The target is a bacterial nucleoside 2-deoxyribosyltransferase, with this sequence: MEKAYISISFKNRKKLDAEISALKEVLQKHNIRPQVFVDEYVFSPEQEKEMMEQATKDISESSLLIAELTEKAIGVGIEVGYAAALKIPVLYVKHKNAEYSKTIGGLSAKVISYENTEDLKKQLDQYLNLN

The starting binder is a nanobody, numbered sequentially along its chain, as is the target: QVQLVESGGGLVQAGDSLRVSCAGSGFTFILRNMGWFRQAPGKEREFVASILFDGTTDYADSVRGRFTISRDNAESMMYLQMNSLKPEDTAVYYCAALKPSGDLRDLDEEYYYWGQGTQVTVSS

The predicted pose of the binder on its target:
Amino acid sequence: MEKAYISISFKNRKKLDAEISALKEVLQKHNIRPQVFVDEYVFSPEQEKEMMEQATKDISESSLLIAELTEKAIGVGIEVGYAAALKIPVLYVKHKNAEYSKTIGGLSAKVISYENTEDLKKQLDQYLNLN
Amino acid sequence: QVQLVESGGGLVQAGDSLRVSCAGSGFTFILRNMGWFRQAPGKEREFVASILFDGTTDYADSVRGRFTISRDNAESMMYLQMNSLKPEDTAVYYCAALKPSGDLRDLDEEYYYWGQGTQVTVSS
Repeated sequence: MEKAYISISFKNRKKLDAEISALKEVLQKHNIRPQVFVDEYVFSPEQEKEMMEQATKDISESSLLIAELTEKAIGVGIEVGYAAALKIPVLYVKHKNAEYSKTIGGLSAKVISYENTEDLKKQLDQYLNLN
Repeated sequence: QVQLVESGGGLVQAGDSLRVSCAGSGFTFILRNMGWFRQAPGKEREFVASILFDGTTDYADSVRGRFTISRDNAESMMYLQMNSLKPEDTAVYYCAALKPSGDLRDLDEEYYYWGQGTQVTVSS
């Protein structure tokens, strides 16, 4: 089964429950397992090396990285750069009103600038249906 | 279950053109880095061409300028257009899809899903 790594900052995760659920719904329709890294693991502050080793391993095993960057997050940007270097497609997901990052856009196969969760689902579904 | 099915092989004369096709199913085609490999009798399987999810292509030196790889994501198809064919191009041509964690330049068969192959024979 193919996997999509959903990159989102720990701080922002709870603010985006509806958006993460929308992404999961569409991915599962396409037989793609959603992995929300910050939901799957608990690391202590002393485990920063172990956390990043796990994250880069999980990204390397993924067919897709979805970067949720409505709010900027350095960790998400690092994960985007890692996926791009491995030739793993990156989807840059942001609310339409959020500031656009040229650096992330330049590394992304697709930018999804969404109005609401229904629009987010529609745009993701359309992208994945191109096969 | 991942399936890759090649078609379009055959017998042609030196200098002719031929297009081989690969139909992919059981995976999300637009996300997958893909390639063509070939194996001549008595030789090891060798890289021919690759095409990434973003359309970026690469070619073995022996085919560069003569072969063109392409993909149609809407139809889940990959193609190899082979022009100016030579007898040394005679081989079974394999469609390949790179597994996650795989390396496009690594010839280890574990990194790929493979088709059954299609025979291309170029006579003098």

Every structure here is computed, and every effect on binding is a prediction from the modelled interface, not a measurement.

We begin with T28G+R32Y+L52M+S101F. In the parent, our best design so far, T28 in CDR1 hydrogen-bonds to target E2, and R32 forms a salt bridge with that same glutamate. L52 in CDR2 rests against target K87, and S101 in CDR3 hydrogen-bonds to the backbone of target S60. Scoring this variant suggests far poorer binding, and no reliable pose emerges. Removing both a hydroxyl and a positive charge beside E2 may be costly, but the edits can't be separated.

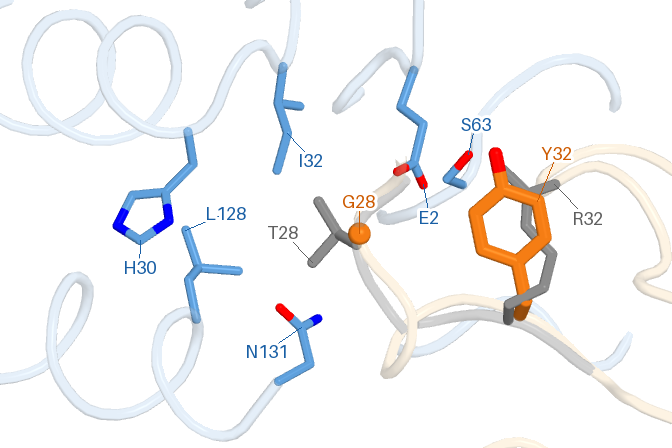
T28G and R32Y overlaid on the parent's pose near target E2 and I32, with old side chains gray, new ones orange and target residues blue. In every panel, a dashed line is a polar contact in that particular model; the text goes by what most predictions agree on, which may be fewer bonds.

Next comes F27H+F29L+L31W+L52D. In CDR1, F27 grazes target E2, F29 lies against target N131, and L31 nestles against target L64 and P89, while L52 meets target K87. On evaluation, this binder is predicted to bind far more weakly than the parent, with no dependable placement. Tryptophan may be too bulky for the hydrophobic spot that leucine fills, though any of the edits could contribute.

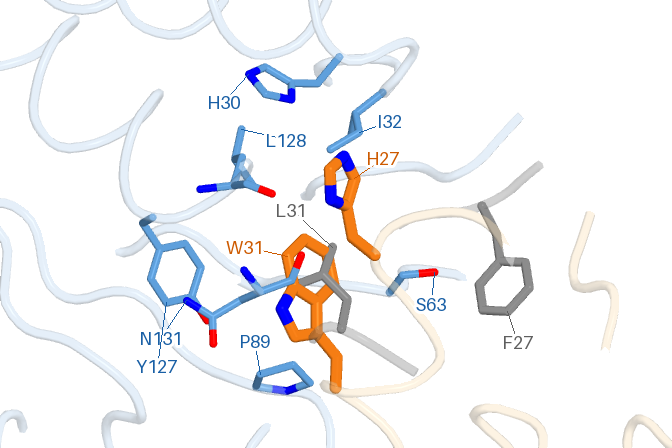
L31W and F27H, with target I32, P89 and Y127.

Now consider F53D alone. This CDR2 phenylalanine lies across target K87, I88, P89 and A109. By the model's reckoning, the variant is a far weaker binder, and its position on the target is uncertain. Despite the nearby lysine, this patch is largely nonpolar, so a small, charged aspartate probably covers it poorly and is costly to pull out of water.

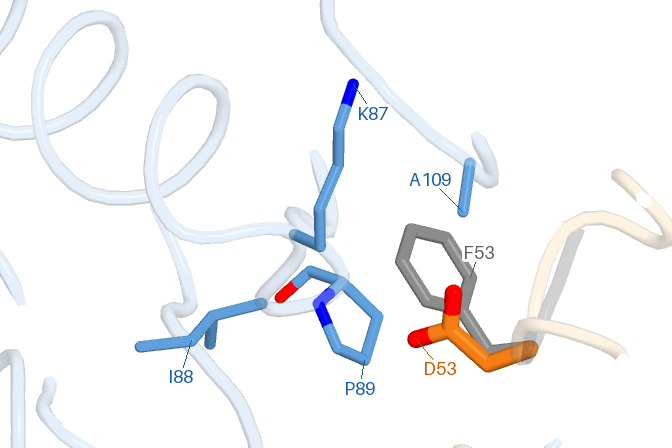
F53D overlaid on the parent's pose, with target K87, I88, P89 and A109.

S101G+R105Y+D106S falls entirely within CDR3. S101 hydrogen-bonds to target S60, while R105 and D106 have no lasting contact. Carrying these edits, the binder is expected to attach more firmly, and it becomes the parent. G101 keeps the backbone-to-backbone bond with S60, and Y105 and S106 form no steady contacts. The loop may settle more easily, but the contacts don't explain the gain.

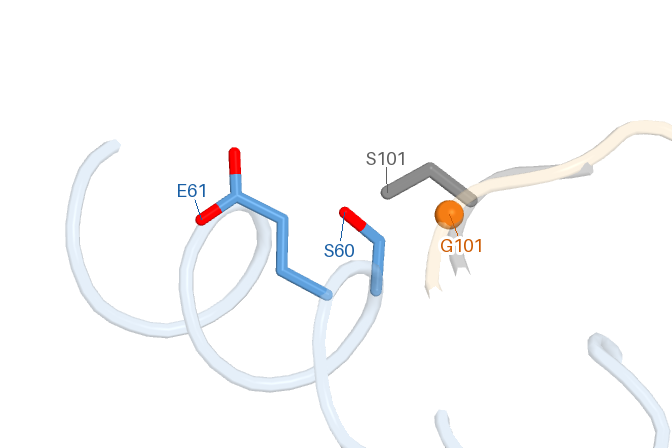
S101G beside target S60 and E61.

Back in CDR1, we have I30H. The isoleucine sits against Y127, L130 and N131 at the target's C-terminal end. Scoring suggests essentially unchanged binding, so the parent stays. Binder H30 hydrogen-bonds to the backbone of target Y127 and touches target L128 and L130, while binder L31 now reaches Y127 too. The new polar bond may roughly offset the loss of a hydrophobic side chain.

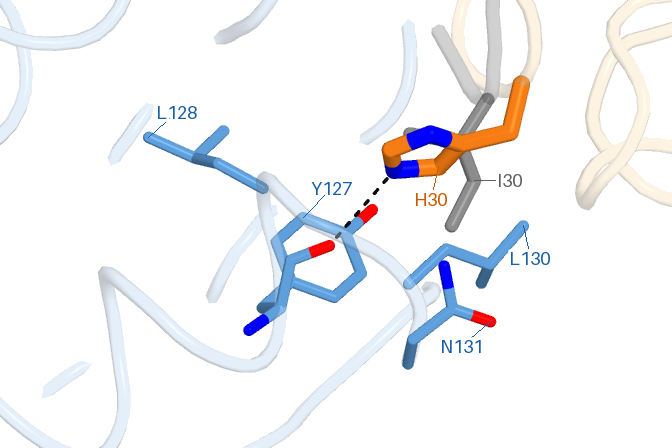
I30H with target Y127, L128, L130 and N131.

Take T28N+L31I+N33R+F53V. On the target side, T28 bonds to E2, L31 touches L64 and P89, N33 hydrogen-bonds to the backbone of K87, and F53 covers the patch around P89. Once evaluated, this binder is predicted to bind much more weakly, and it has no trustworthy pose. Isoleucine and valine are still hydrophobic, but they branch close to the backbone and may fit poorly. The two polar edits could equally be responsible.

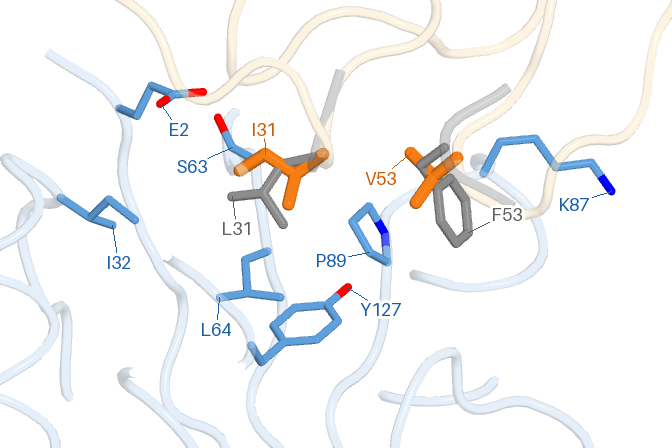
L31I and F53V overlaid on the parent's pose, with target L64, K87 and P89.

In F29W+L31S+R32K+G101L, the old residues meet target N131, the L64 and P89 pair, E2 and S60, respectively. The model reckons this a far weaker binder than the parent and cannot place it with confidence. Lysine preserves the charge at 32, but serine gives up the nonpolar bulk at 31, which is one plausible cause among several.

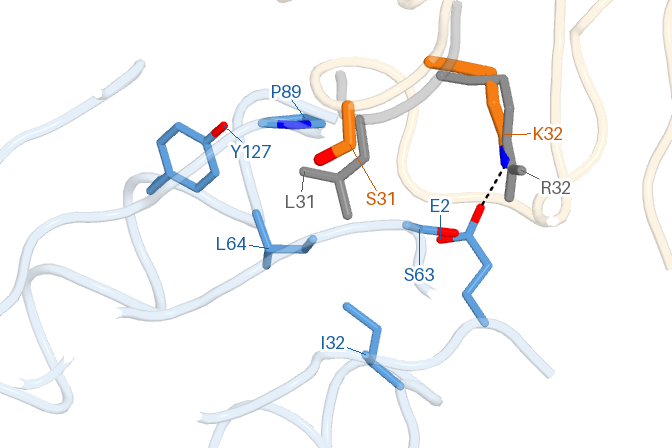
L31S and R32K, with target E2, L64 and P89.

I30H returns in I30H+G102R+D103I+D108P. I30 still lies against target Y127, L130 and N131, and the three CDR3 residues have no steady partners. With these edits, the binder is expected to hold the target more firmly, and all four carry forward. Binder H30 bonds to the backbone of target Y127 and fits among Y127, L128, L130 and N131. Binder I103 now meets target L86, while R102 and P108 make no lasting contact. Elsewhere, binder L31 gains target Y127 and binder P100 gains packing on target S62, though binder G101 loses its bond to target S60. Since I30H alone was neutral, the CDR3 edits probably matter, perhaps through the new hydrophobic contact.

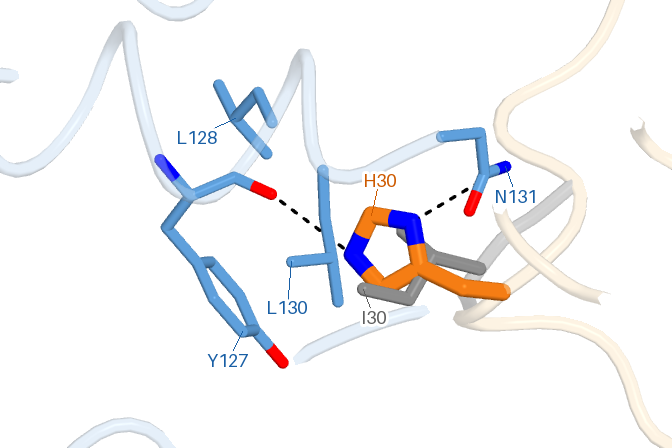
I30H among target Y127, L128, L130 and N131.

Y112E changes a CDR3 tyrosine that has no regular contact with the target. Scoring suggests better binding, and this variant becomes the parent. The glutamate makes no steady contact either. An effect on loop shape or overall charge is possible, but the contacts offer no explanation.

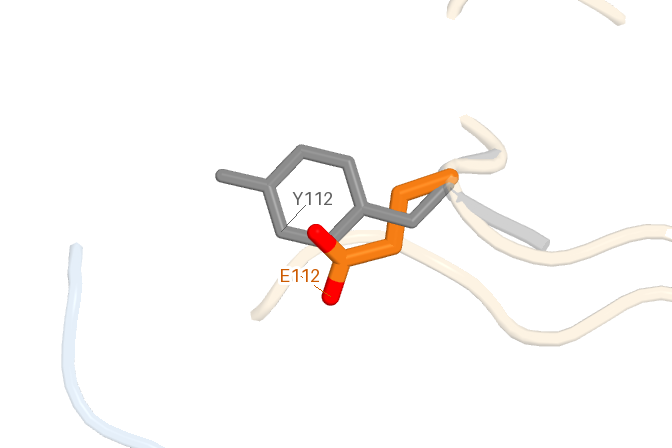
Y112E, with no target residue close enough to draw.

We turn to F27R+L31P+N33R. F27 brushes target E2, L31 now sits against target L64, P89 and Y127, and N33 bonds to the backbone of target K87. Evaluated against the parent, this binder is predicted to bind far more weakly, and no convincing pose appears. Proline could distort CDR1, and arginine at 33 brings a long, positive side chain toward a lysine. Either might do harm.

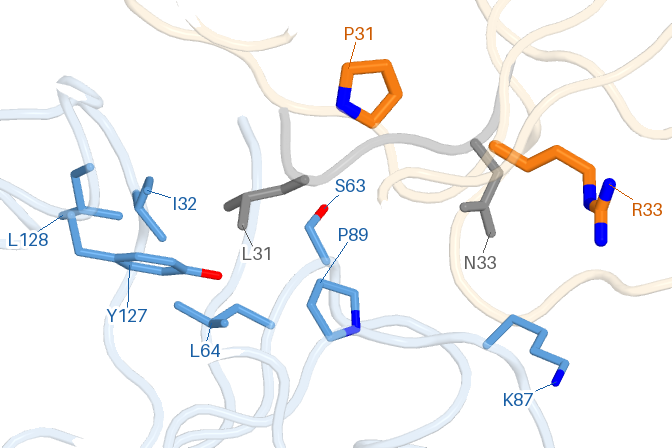
L31P and N33R overlaid on the parent's pose, with target L64, K87, P89 and Y127.

Then there is H30V+R32S+P100N. Binder H30 bonds to the backbone of target Y127, R32 pairs with target E2, and P100 in CDR3 rests on target E61, S62 and S63. By the model's reckoning, the variant is a weaker binder. V30 touches target Y127 and N131 without a hydrogen bond, and S32 has no steady partner. N100 stays against target E61 and S62 and bonds to the E61 backbone. That bond apparently doesn't make up for the other changes, among which the lost salt bridge is a likely cost.

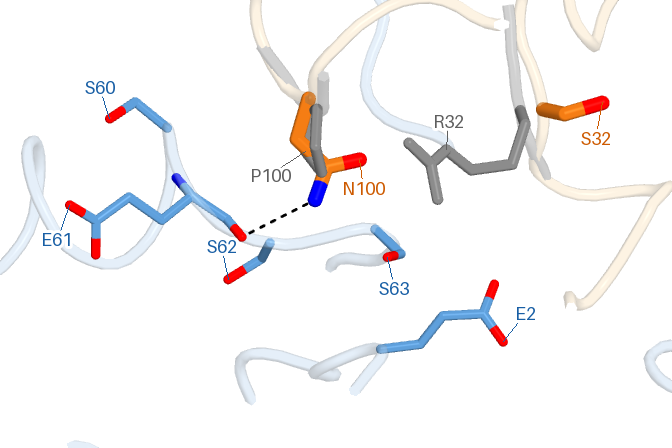
P100N and R32S, with target E2, E61, S62 and S63.

F53H+L98V+K99R alters the phenylalanine that covers target K87, I88 and P89, along with two CDR3 residues that have no stable contacts. Carrying these edits, the binder should attach with about equal firmness, according to the prediction, and the parent stays. H53 touches target P89 and hydrogen-bonds to the backbone of target K87, while V98 and R99 remain without steady partners. Unlike aspartate, histidine offers a flat ring, which may be what this patch needs.

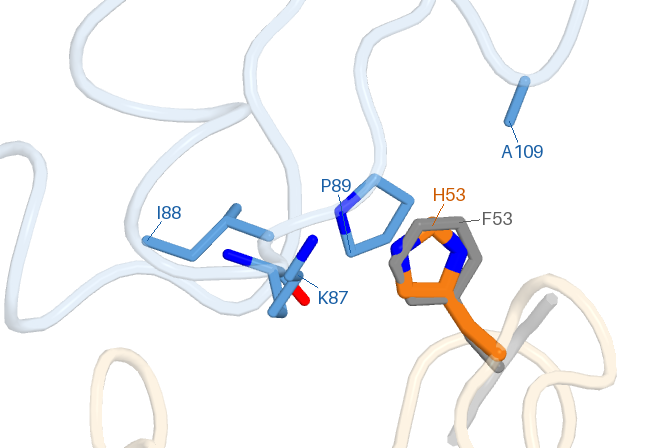
F53H with target K87, I88, P89 and A109.

Our next variant is T28N+L31G+N33H+G101D. T28 and N33 hydrogen-bond to target E2 and K87, respectively, L31 sits against target L64, P89 and Y127, and G101 only skims target S60, L86 and I88. Scoring suggests much poorer binding, with the pose unresolved. Glycine would leave the spot at 31 empty, and aspartate would put a charge near nonpolar target residues, though neither edit is isolated here.

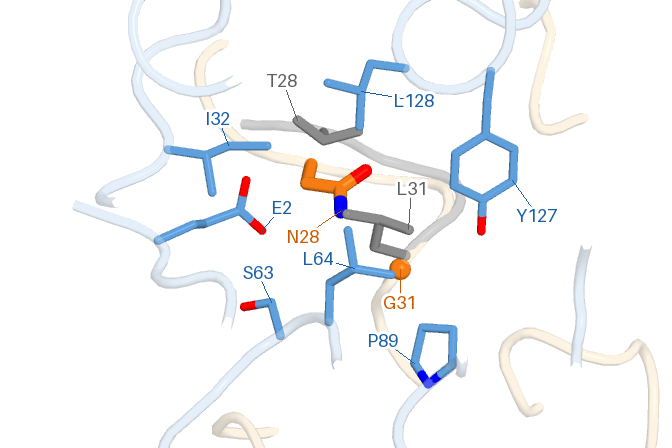
L31G and T28N overlaid on the parent's pose, with target E2, L64, P89 and Y127.

Here is F53H by itself, again replacing the ring that lies on target K87, I88 and P89. On evaluation, this binder is predicted to bind about as strongly as the parent, which we keep. H53 bonds to the backbone of target K87 and touches I88 and P89, while binder H30 loses contact with target L128. A polar ring with a hydrogen bond appears to be a fair trade for a nonpolar one.

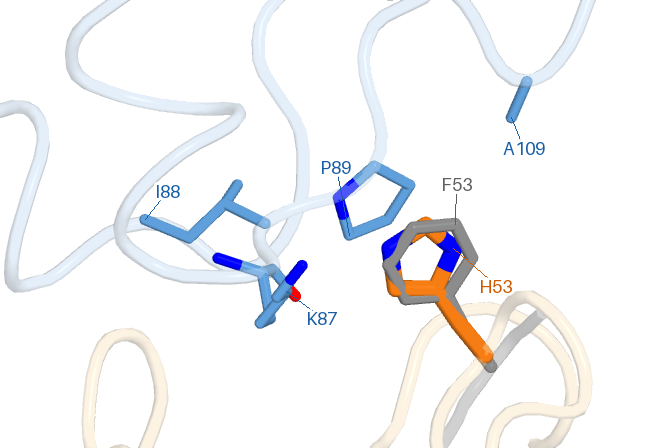
F53H alone, beside target K87, I88, P89 and A109.

L104D replaces a CDR3 leucine that has no persistent contact with the target. The model reckons this variant about as good a binder as the parent, and the edit isn't kept. D104 finds no steady partner either, which is probably why so sharp a change in chemistry matters so little.

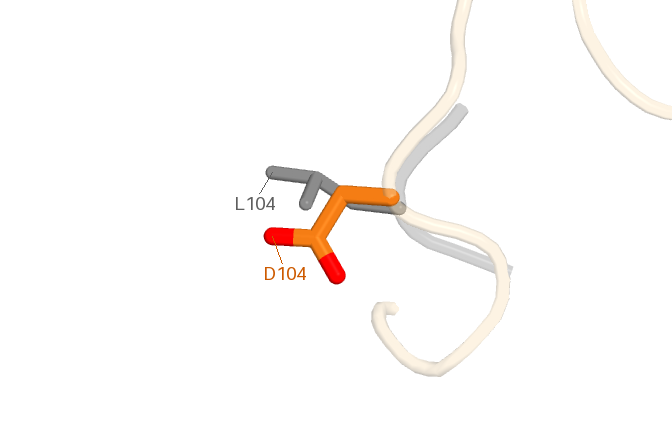
L104D, with no target residue near enough to show.

Consider L31F+F53M+G101T. L31 and F53 both touch target P89, with L31 also reaching L64 and Y127, and F53 reaching K87 and I88. G101 lies lightly against target S60, L86 and I88. With these edits, the binder is expected to attach far less firmly, and its placement is unreliable. Positions 31 and 53 stay hydrophobic, so shape may matter as much as greasiness, or threonine may crowd position 101.

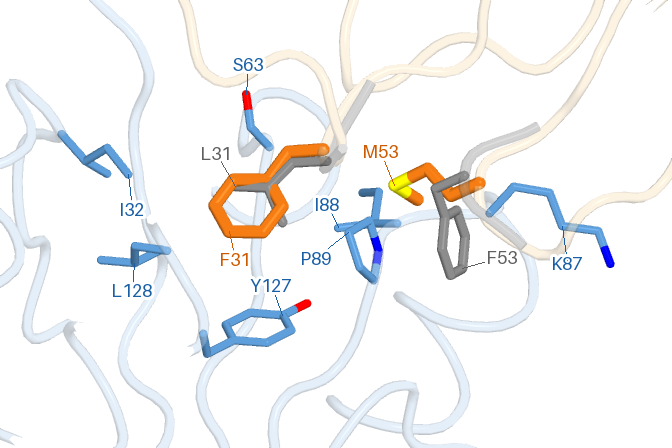
L31F and F53M overlaid on the parent's pose, with target K87, I88, P89 and Y127.

Now we take L31P alone, changing the leucine that sits against target L64, P89 and Y127. Scoring suggests far poorer binding. P31 makes only glancing contact with target S63 and P89, and binder T28 loses its backbone bond to target E2, although binder framework residue N73 gains contact with target N131. Proline probably both underfills the hydrophobic spot and shifts CDR1. This edit alone could account for the earlier result with F27R+L31P+N33R.

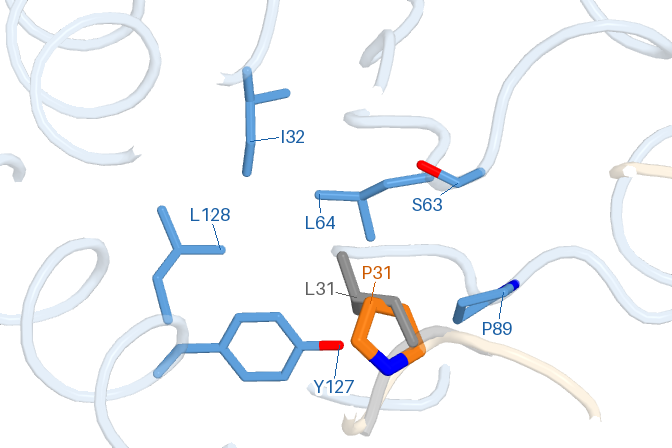
L31P with target S63, L64, P89 and Y127.

In F27N+L52M+P100N+Y105L, F27 and Y105 only graze target E2 and K87, respectively, L52 leans on target K87, and P100 lies along target E61, S62 and S63. Once evaluated, this binder is predicted to bind far more weakly than the parent. N27 bonds to the backbone of the target's own H30, M52 keeps target K87, and L105 has no steady contact. N100 retains the proline's neighbors and bonds to target S63 and the E61 backbone. However, binder T28 trades its backbone bond to target E2 for packing on E2 and I32, and binder H30 loses target Y127. The new hydrogen bonds seem not to compensate for a displaced CDR1.

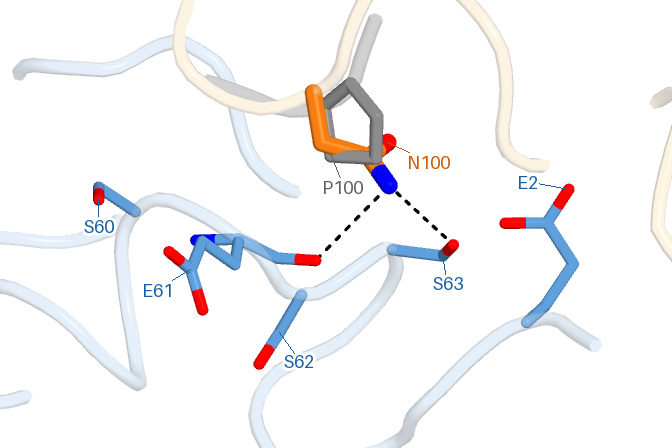
P100N beside target S60, E61, S62 and S63.

The best design overall is therefore the parent that emerged with Y112E. It carries I30H+S101G+G102R+D103I+R105Y+D106S+D108P+Y112E, has a confidently modelled interface, and is predicted to bind far better than the starting nanobody.

Its sequence is: QVQLVESGGGLVQAGDSLRVSCAGSGFTFHLRNMGWFRQAPGKEREFVASILFDGTTDYADSVRGRFTISRDNAESMMYLQMNSLKPEDTAVYYCAALKPGRILYSLPEEYEYWGQGTQVTVSS

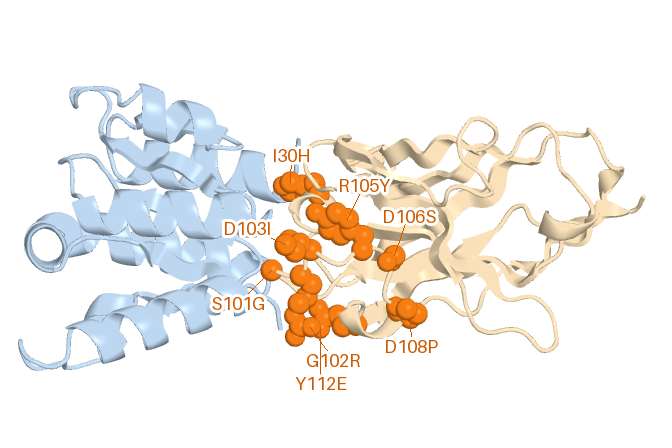
The final complex, with the target pale blue, the binder pale orange and side chains that differ from the start as orange spheres.

So what does this target want? The predictions favor leucine at binder position 31, against target L64, P89 and Y127. Every variant that changes it fares far worse, though only proline is tested alone. They also favor a flat ring at 53, phenylalanine or histidine, over target K87, I88 and P89.

Around these, the favored design keeps binder T28 and R32 as hydrogen-bonding and positively charged partners for target E2, with binder N33 and L52 at target K87. Binder position 30 accepts isoleucine or histidine against the target's C-terminal end. In CDR3, the predictions favor proline at 100 along target E61 to S63, glycine at 101, and a hydrophobic isoleucine at 103 against target L86, although the evidence for each comes from combined edits. Glutamate at 112 helps for reasons the contacts don't reveal.

The predictions argue against proline at 31 and aspartate at 53 and, less directly, against larger side chains at 101 or giving up the salt bridge to target E2. They favor preserving the fit of CDR1 and CDR2 and exploring the CDR3 positions that have little contact with the target.